A tyrosine on one of the target's helices sits amid a site built from leucines and alanines and bordered by charged side chains. The target is a bacterial transcriptional activator domain-containing protein from Gammaproteobacteria, possibly a single domain of it, and the binder is a 119-residue nanobody. All structures and effects on binding described here are computed, not measured experimentally.

Target sequence: MFAEHLKALDLARDGQWEASHEIVQAHSDSFSSLIHAYLHRVEGDQSNAAYWYRRADEEVCQLSPEAELLSLYERCAQAGI

Starting nanobody: QVQLVESGGGLVQAGGSLRLSCAASGITFIDYLVGWYRQAPGKERELVAGIIISKDLIYYADSVKGRFTISRDNAKNTVYLQMNSLKPEDTAVYYCAAFNIYIEGLKYWGQGTQVTVSS

Predicted complex (target, then binder):
Amino acid sequence: MFAEHLKALDLARDGQWEASHEIVQAHSDSFSSLIHAYLHRVEGDQSNAAYWYRRADEEVCQLSPEAELLSLYERCAQAGI
Amino acid sequence: QVQLVESGGGLVQAGGSLRLSCAASGITFIDYLVGWYRQAPGKERELVAGIIISKDLIYYADSVKGRFTISRDNAKNTVYLQMNSLKPEDTAVYYCAAFNIYIEGLKYWGQGTQVTVSS
């Protein structure tokens, strides 16, 4: 999943929301759901974002979008433990 | 052999400043997420500030936002943490870590440098 998660994050960073969203909606793992929540938060769909944070078993993120994105890259890099 | 070497820690009075440095050998930081973490006694290690040079992303924890600044000098392969307006609650061991953003599980940690802020 690392390569697909990384690709989704890179697409999100580059403003390619639709392409990033297509990757994460095809998967049901917790980290894909967390990226999915991020995408909806960035677009301003707070209720959909809350649904996906809950699916990821996470609290709704309160960081700026830039800070959340870096934290997602950090978690992606550490997920292989 | 890869090494991350932190420096710049010490004892400082509240309101003071310190600048931490993390110098790398054996890798170049450009392919890494470089983070400053801290761990106070009895607390979990927390990410304080981070930078992904190749993606132009920077993170600060809310507790340090506006007081701490992460920066880099690519020619020296070094990342810095400028810590201003220090508070006693900033007292911790500060660690530099580098996580490869293209190769899963490729990560390095420094030995840590003590920062102590007296009231």

Residues are numbered sequentially along each chain, not by an antibody scheme. That tyrosine, Tyr73, and the neighbouring Leu70 are both covered by the binder's Leu33 (CDR1), Ile52 and Leu57 (CDR2). CDR3 reaches the target's Phe2 and C-terminal residues. Every edit is made in the binder, and each variant is compared with the parent sequence, the best design up to that point.

Ile52Val is predicted to be severely damaging. Ile52 lies against the target's Leu70 and Tyr73, whereas the valine variant has no reliable docked structure. Valine is one carbon shorter and may leave this hydrophobic patch underfilled.

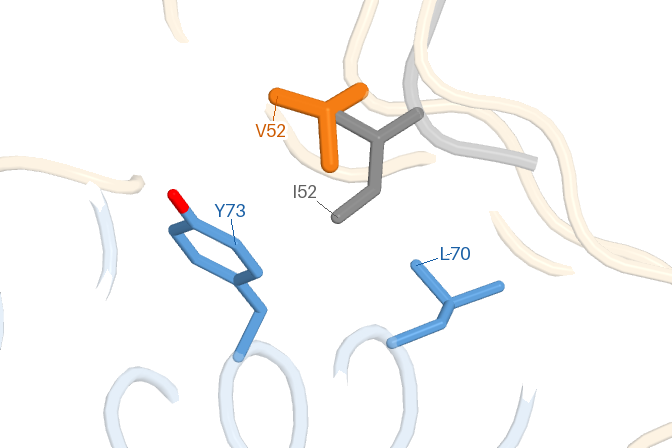
Ile52Val beside the target's Leu70 and Tyr73, with the old side chain gray, the new one orange and target residues blue. Dashes in these pictures mark polar contacts in a single prediction; only those that persist from model to model count as bonds in the text.

With Leu33Asp, computed binding goes down sharply. The leucine contacts the target's Leu70, Tyr73 and Glu74, and the variant cannot be placed with confidence. Aspartate would remove nonpolar surface and bring a negative charge near Glu74.

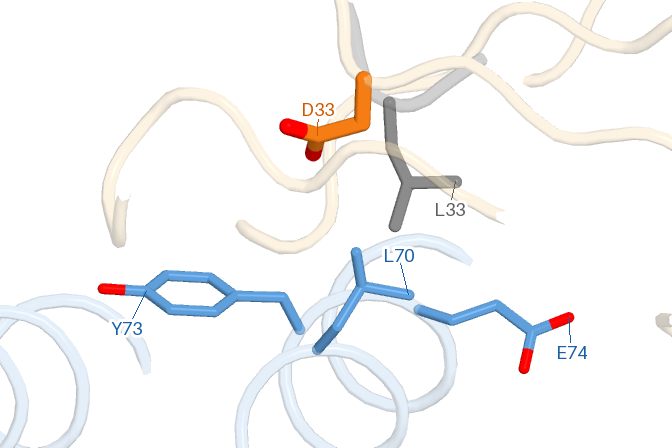
Leu33Asp laid onto the parent's pose, with the target's Leu70, Tyr73 and Glu74.

Leu33Ile is also predicted to be very damaging, and its binding mode is uncertain. Isoleucine matches leucine in size and hydrophobicity but branches nearer the backbone, which suggests that shape matters here too.

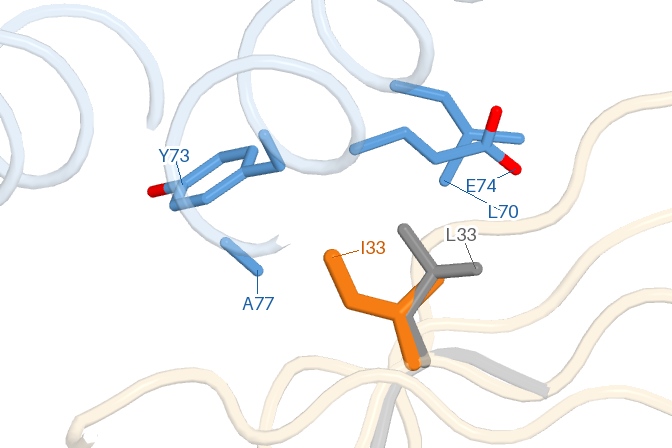
Leu33Ile with the target's Leu70, Tyr73, Glu74 and Ala77.

Phe99Leu, in CDR3, sends computed binding up by a wide margin and becomes the parent sequence. Leucine keeps the ring's contacts with the target's Ala77 and Gln78. The binder's Lys107 gains a hydrogen bond to Gln78, and its Lys55 no longer sits close to the like charge of the target's Arg13. The smaller side chain may let the loop settle better against the helix.

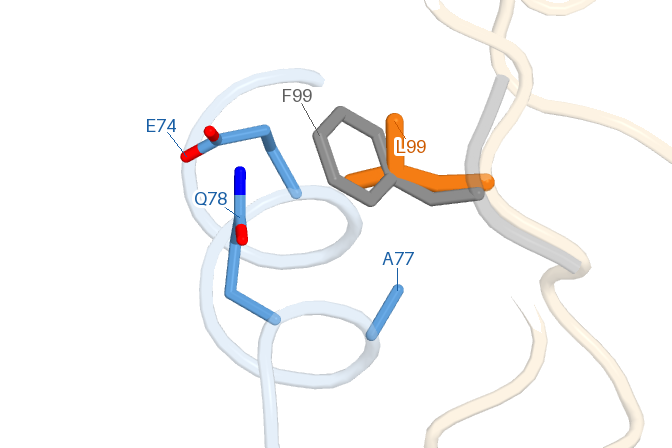
Phe99Leu with the target's Glu74, Ala77 and Gln78.

Gly105Thr causes a large fall in computed binding. This CDR3 glycine only grazes the target's Ala77, and the variant yields no dependable complex. The loop, as it stands in this parent, may accommodate threonine poorly.

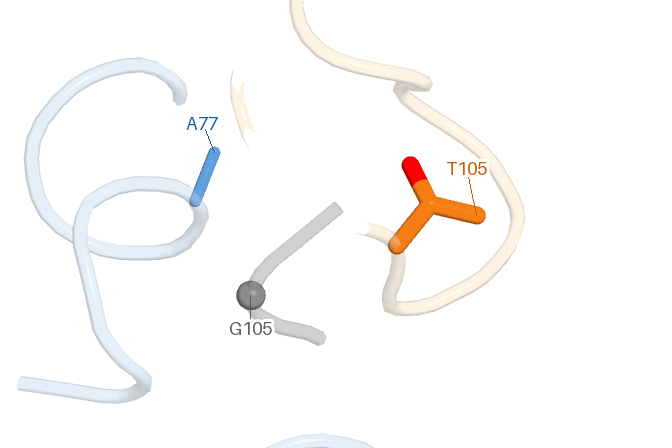
Gly105Thr superimposed on the parent's pose, with the target's Ala77.

Gly50Trp, in CDR2, is predicted to be highly damaging. The glycine makes marginal contact with the target's Leu70, and no convincing arrangement emerges with tryptophan. A bulky indole probably finds no room so close to the helix.

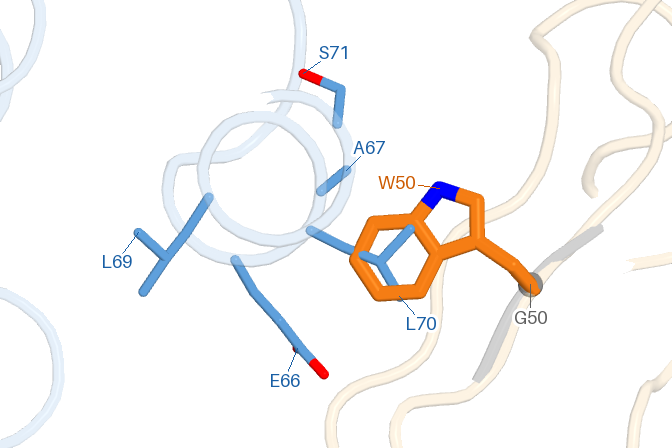
Gly50Trp laid onto the parent's pose, with the target's Glu66, Ala67, Leu69, Leu70 and Ser71.

For Leu57Ile, computed binding goes down steeply. Leu57 spans the target's Glu66, Leu69, Leu70 and Tyr73, while the isoleucine variant docks unreliably. Moving the branch point plausibly spoils a close fit.

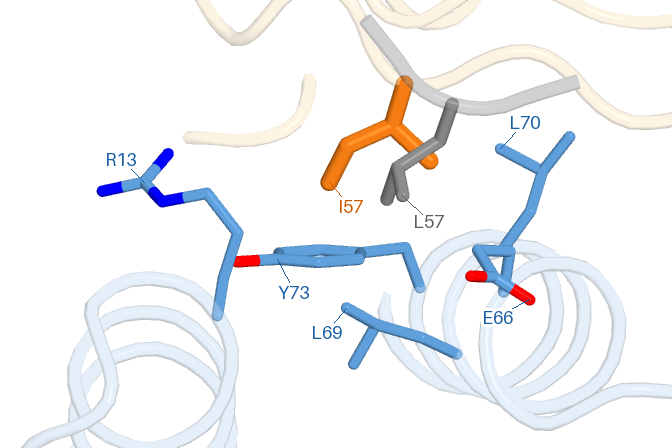
Leu57Ile with the target's Arg13, Glu66, Leu69, Leu70 and Tyr73.

Leu57Met is likewise predicted to be strongly damaging. Methionine still reaches the target's Leu69, Leu70 and Tyr73 but not Glu66. The binder's Lys55 loses a backbone hydrogen bond to Arg13 and moves near its positive charge, and Lys107 loses its bond to Gln78. An unbranched chain appears no better a substitute for leucine.

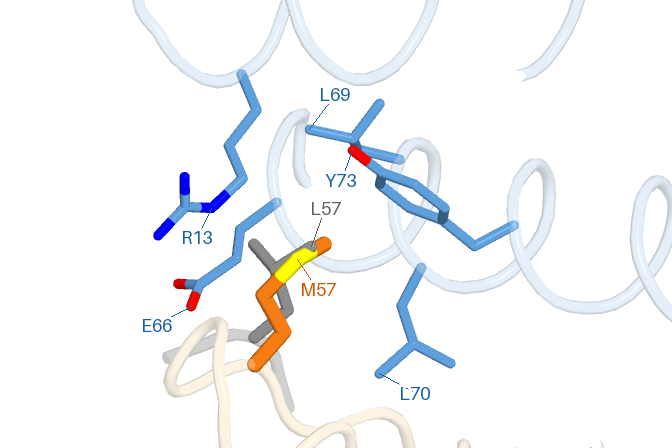
Leu57Met with the target's Arg13, Glu66, Leu69, Leu70 and Tyr73.

Leu33Ile, now in the parent containing Leu99, again lowers computed binding greatly. No trustworthy complex forms, so the apparent need for leucine's shape persists despite the change in CDR3.

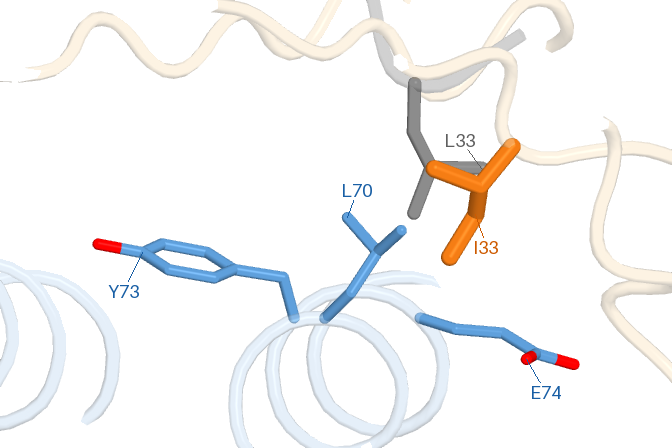
Leu33Ile with the target's Leu70, Tyr73 and Glu74.

Together, Lys55Ile, Leu57Arg and Ile58Tyr are predicted to be very damaging. In the parent, Lys55 forms a salt bridge with the target's Asp10, Leu57 covers the hydrophobic patch, and the backbone of Ile58 hydrogen-bonds to Glu66. The variant's placement is uncertain. It removes the salt bridge's lysine and puts a charge against nonpolar residues, but no single edit can be blamed.

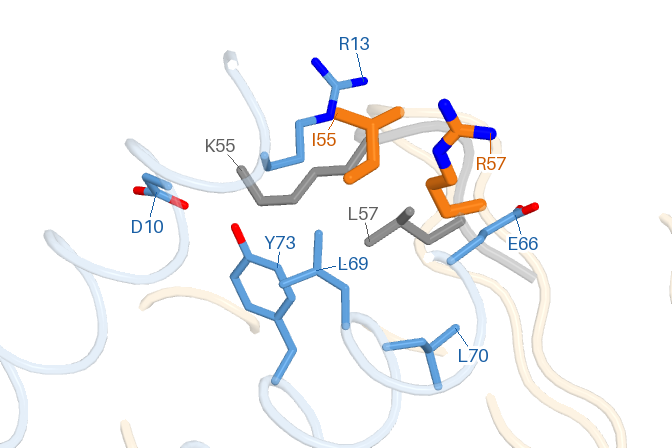
Leu57Arg and Lys55Ile overlaid on the parent's pose, with the target's Asp10, Arg13, Glu66, Leu69, Leu70 and Tyr73.

Glu104Arg is predicted to be advantageous and is carried forward. Like the glutamate, arginine rests on the target's Phe2, and it adds a hydrogen bond to the backbone of Ala79. The binder's Gly105 gains a main-chain hydrogen bond with Ala77, Leu99 reaches Glu74 and Ile101 reaches Tyr73. Better seating of CDR3 seems to outweigh the loss of Leu33's contact with Tyr73 and of the bond from framework Tyr37 to Gln78.

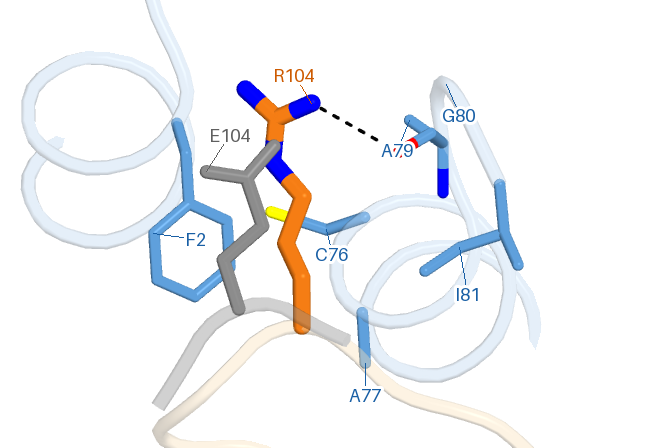
Glu104Arg with the target's Phe2, Cys76, Ala77, Ala79, Gly80 and Ile81.

Combining Leu99Phe, Ile103Lys and Lys107Arg drives computed binding far down. In the parent, Leu99 contacts the target's Glu74, Ala77 and Gln78, Ile103 brushes Phe2 and Ala77, and Lys107 bonds to Glu74 and Gln78. The variant has no well-defined binding mode. Restoring phenylalanine reverses an earlier gain and probably contributes, although the edits are not separated.

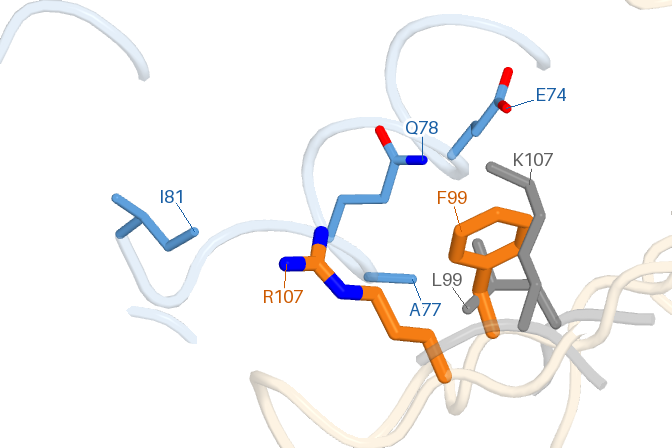
Leu99Phe and Lys107Arg with the target's Glu74, Ala77, Gln78 and Ile81.

The set Tyr102Gly, Ile103Val and Arg104Lys is predicted to be heavily damaging. Positions 102 and 103 keep only faint contacts, while lysine lies against the target's Gly80, giving up arginine's contact with Phe2 and bond to Ala79. The binder's Lys55 and Ile58 also lose backbone hydrogen bonds to Arg13 and Glu66, so the disturbance appears to spread to CDR2.

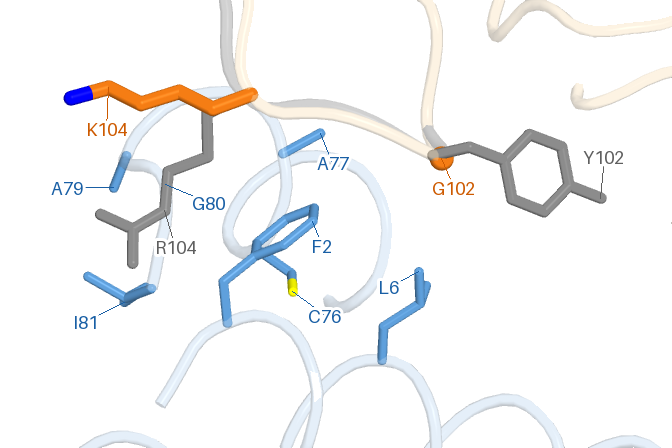
Arg104Lys and Tyr102Gly with the target's Phe2, Leu6, Cys76, Ala77, Ala79, Gly80 and Ile81.

With Gly105Lys, computed binding goes down. Lysine preserves the main-chain bond to the target's Ala77 and adds contact with Gly80, and the binder's Tyr102 reaches Leu6. These gains apparently fail to offset the loss of Ile58's bond to Glu66, Lys107's bond to Gln78 and Leu106's contact with Ile81.

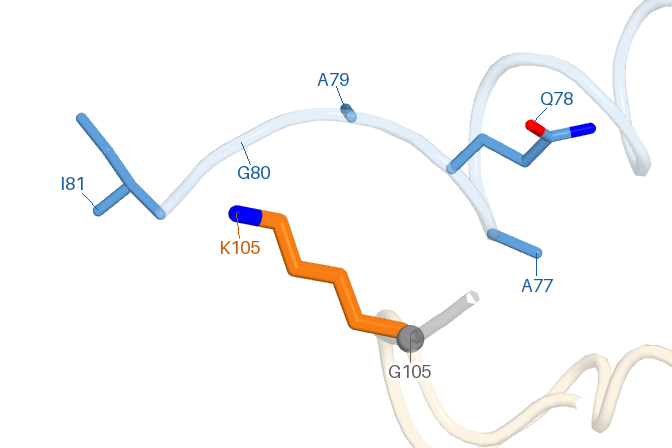
Gly105Lys with the target's Ala77, Gln78, Ala79, Gly80 and Ile81.

Leu57Met, in the parent containing Arg104, is once more predicted to be very damaging. Methionine misses the target's Arg13 and Glu66, both touched by leucine. The backbone bonds from the binder's Lys55 and Ile58 to those residues disappear, as does Tyr59's contact with Leu63. Leucine may hold this stretch of CDR2 in place.

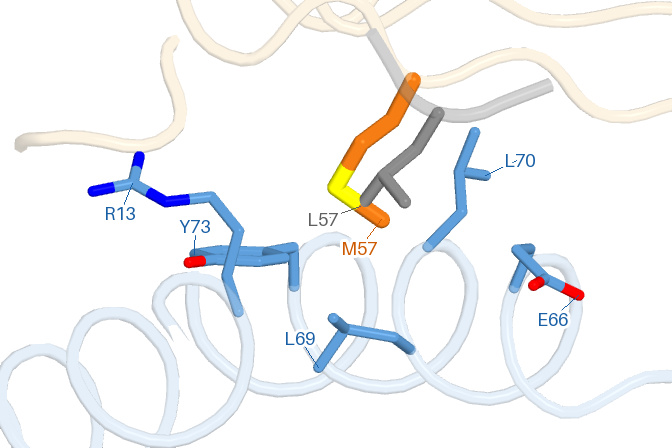
Leu57Met with the target's Arg13, Glu66, Leu69, Leu70 and Tyr73.

With Ile30Tyr, Arg104Pro and Gly105Thr, computed binding goes up, and this variant becomes the parent sequence. Position 30, in CDR1, makes no persistent contact before or after. Proline lies against the target's Phe2 and Gly80, and threonine against Ile81, in place of the hydrogen bonds to Ala79 and Ala77. The binder's Tyr102 gains contact with Leu6, and Lys107 bonds to the backbone of Gln78, while Leu99, Ile101 and Leu106 each lose some contact. Since threonine was predicted to be damaging alone, the neighbouring proline may reshape the loop to accept it, but no edit's contribution is isolated.

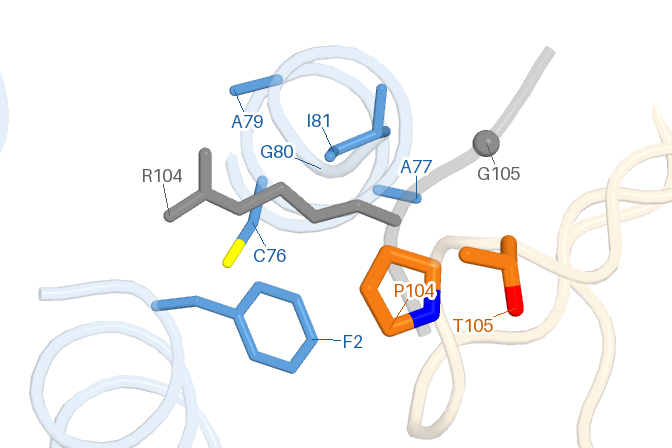
Arg104Pro and Gly105Thr with the target's Phe2, Cys76, Ala77, Ala79, Gly80 and Ile81.

Asn100Val brings a large drop in computed binding. Asparagine only skims the target's Ala77, and valine makes no lasting contact. The binder's Asp56 loses a backbone bond to Arg13, while Leu33, Tyr59 and Ile101 gain contacts. These shifts do not explain the drop; asparagine may support the conformation of CDR3.

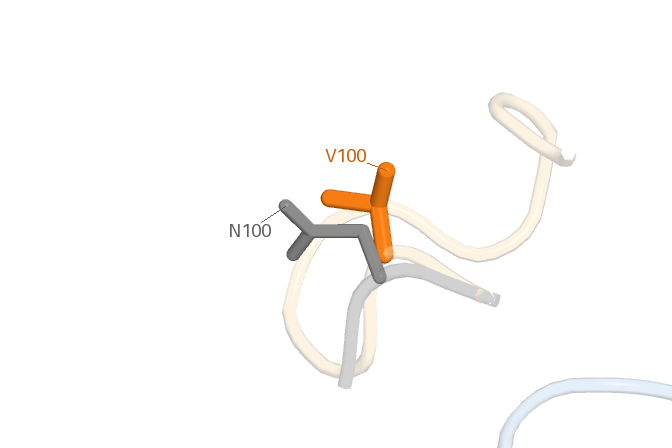
Asn100Val, with no target residue near enough to be drawn.

Tyr32Lys, in CDR1, is predicted to be advantageous and is retained. Neither side chain touches the target consistently, so the effect is probably indirect. The binder's Leu33 and Ile101 regain contact with Tyr73, Tyr59 reaches Ser71, and Asp56 loses its bond to Arg13. Similar shifts accompany Asn100Val, so they alone cannot explain the gain.

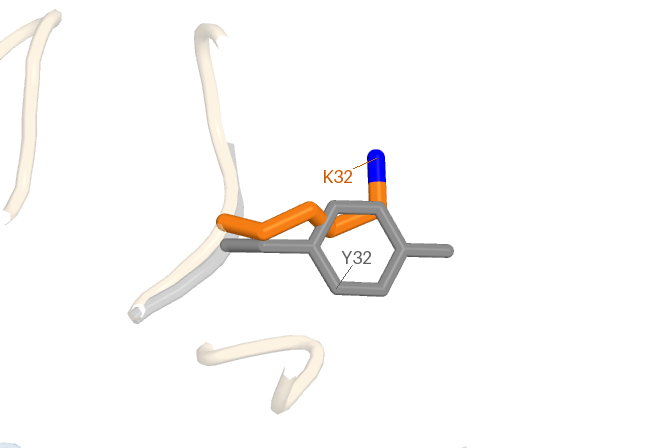
Tyr32Lys, with no target residue close enough to be shown.

This variant is the best design overall, with a confidently modelled interface and computed binding far above that of the start. It carries Ile30Tyr, Tyr32Lys, Phe99Leu, Glu104Pro and Gly105Thr.

Final nanobody: QVQLVESGGGLVQAGGSLRLSCAASGITFYDKLVGWYRQAPGKERELVAGIIISKDLIYYADSVKGRFTISRDNAKNTVYLQMNSLKPEDTAVYYCAALNIYIPTLKYWGQGTQVTVSS

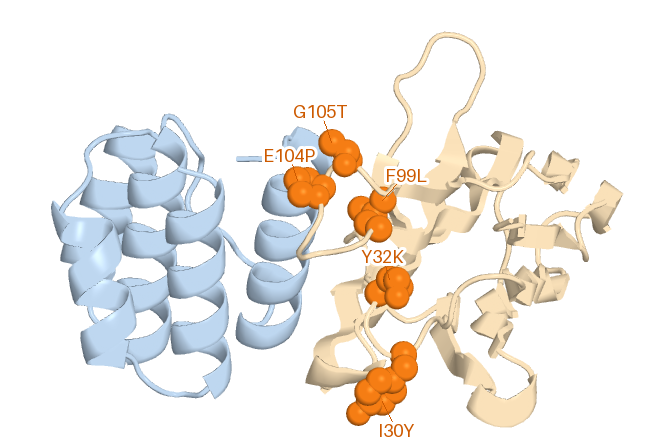
The final complex, with the target pale blue, the binder pale orange and side chains that differ from the start shown as orange spheres.

Against this target, the predictions favor precisely shaped aliphatic side chains over Leu70 and Tyr73: leucine at binder positions 33 and 57 and isoleucine at 52, with glycine kept at 50. Around this core, the favored design uses Lys55 to pair with the target's Asp10, Tyr37 to hydrogen-bond to Glu74 and Gln78, and Tyr59 to cover Leu63, Ala67, Leu70 and Ser71. In CDR3, the predictions favor leucine over phenylalanine at 99 against Ala77 and Gln78, asparagine at 100, and retaining Lys107 beside Gln78. Near the target's Phe2 and C-terminus, they favor Arg104 with Gly105 or, in the best design, Pro104 with Thr105, alongside Tyr30 and Lys32 in CDR1. They argue against charge or added bulk in the hydrophobic core, against even the conservative swaps tried at 33, 52 and 57, and against replacing Gly105 on its own.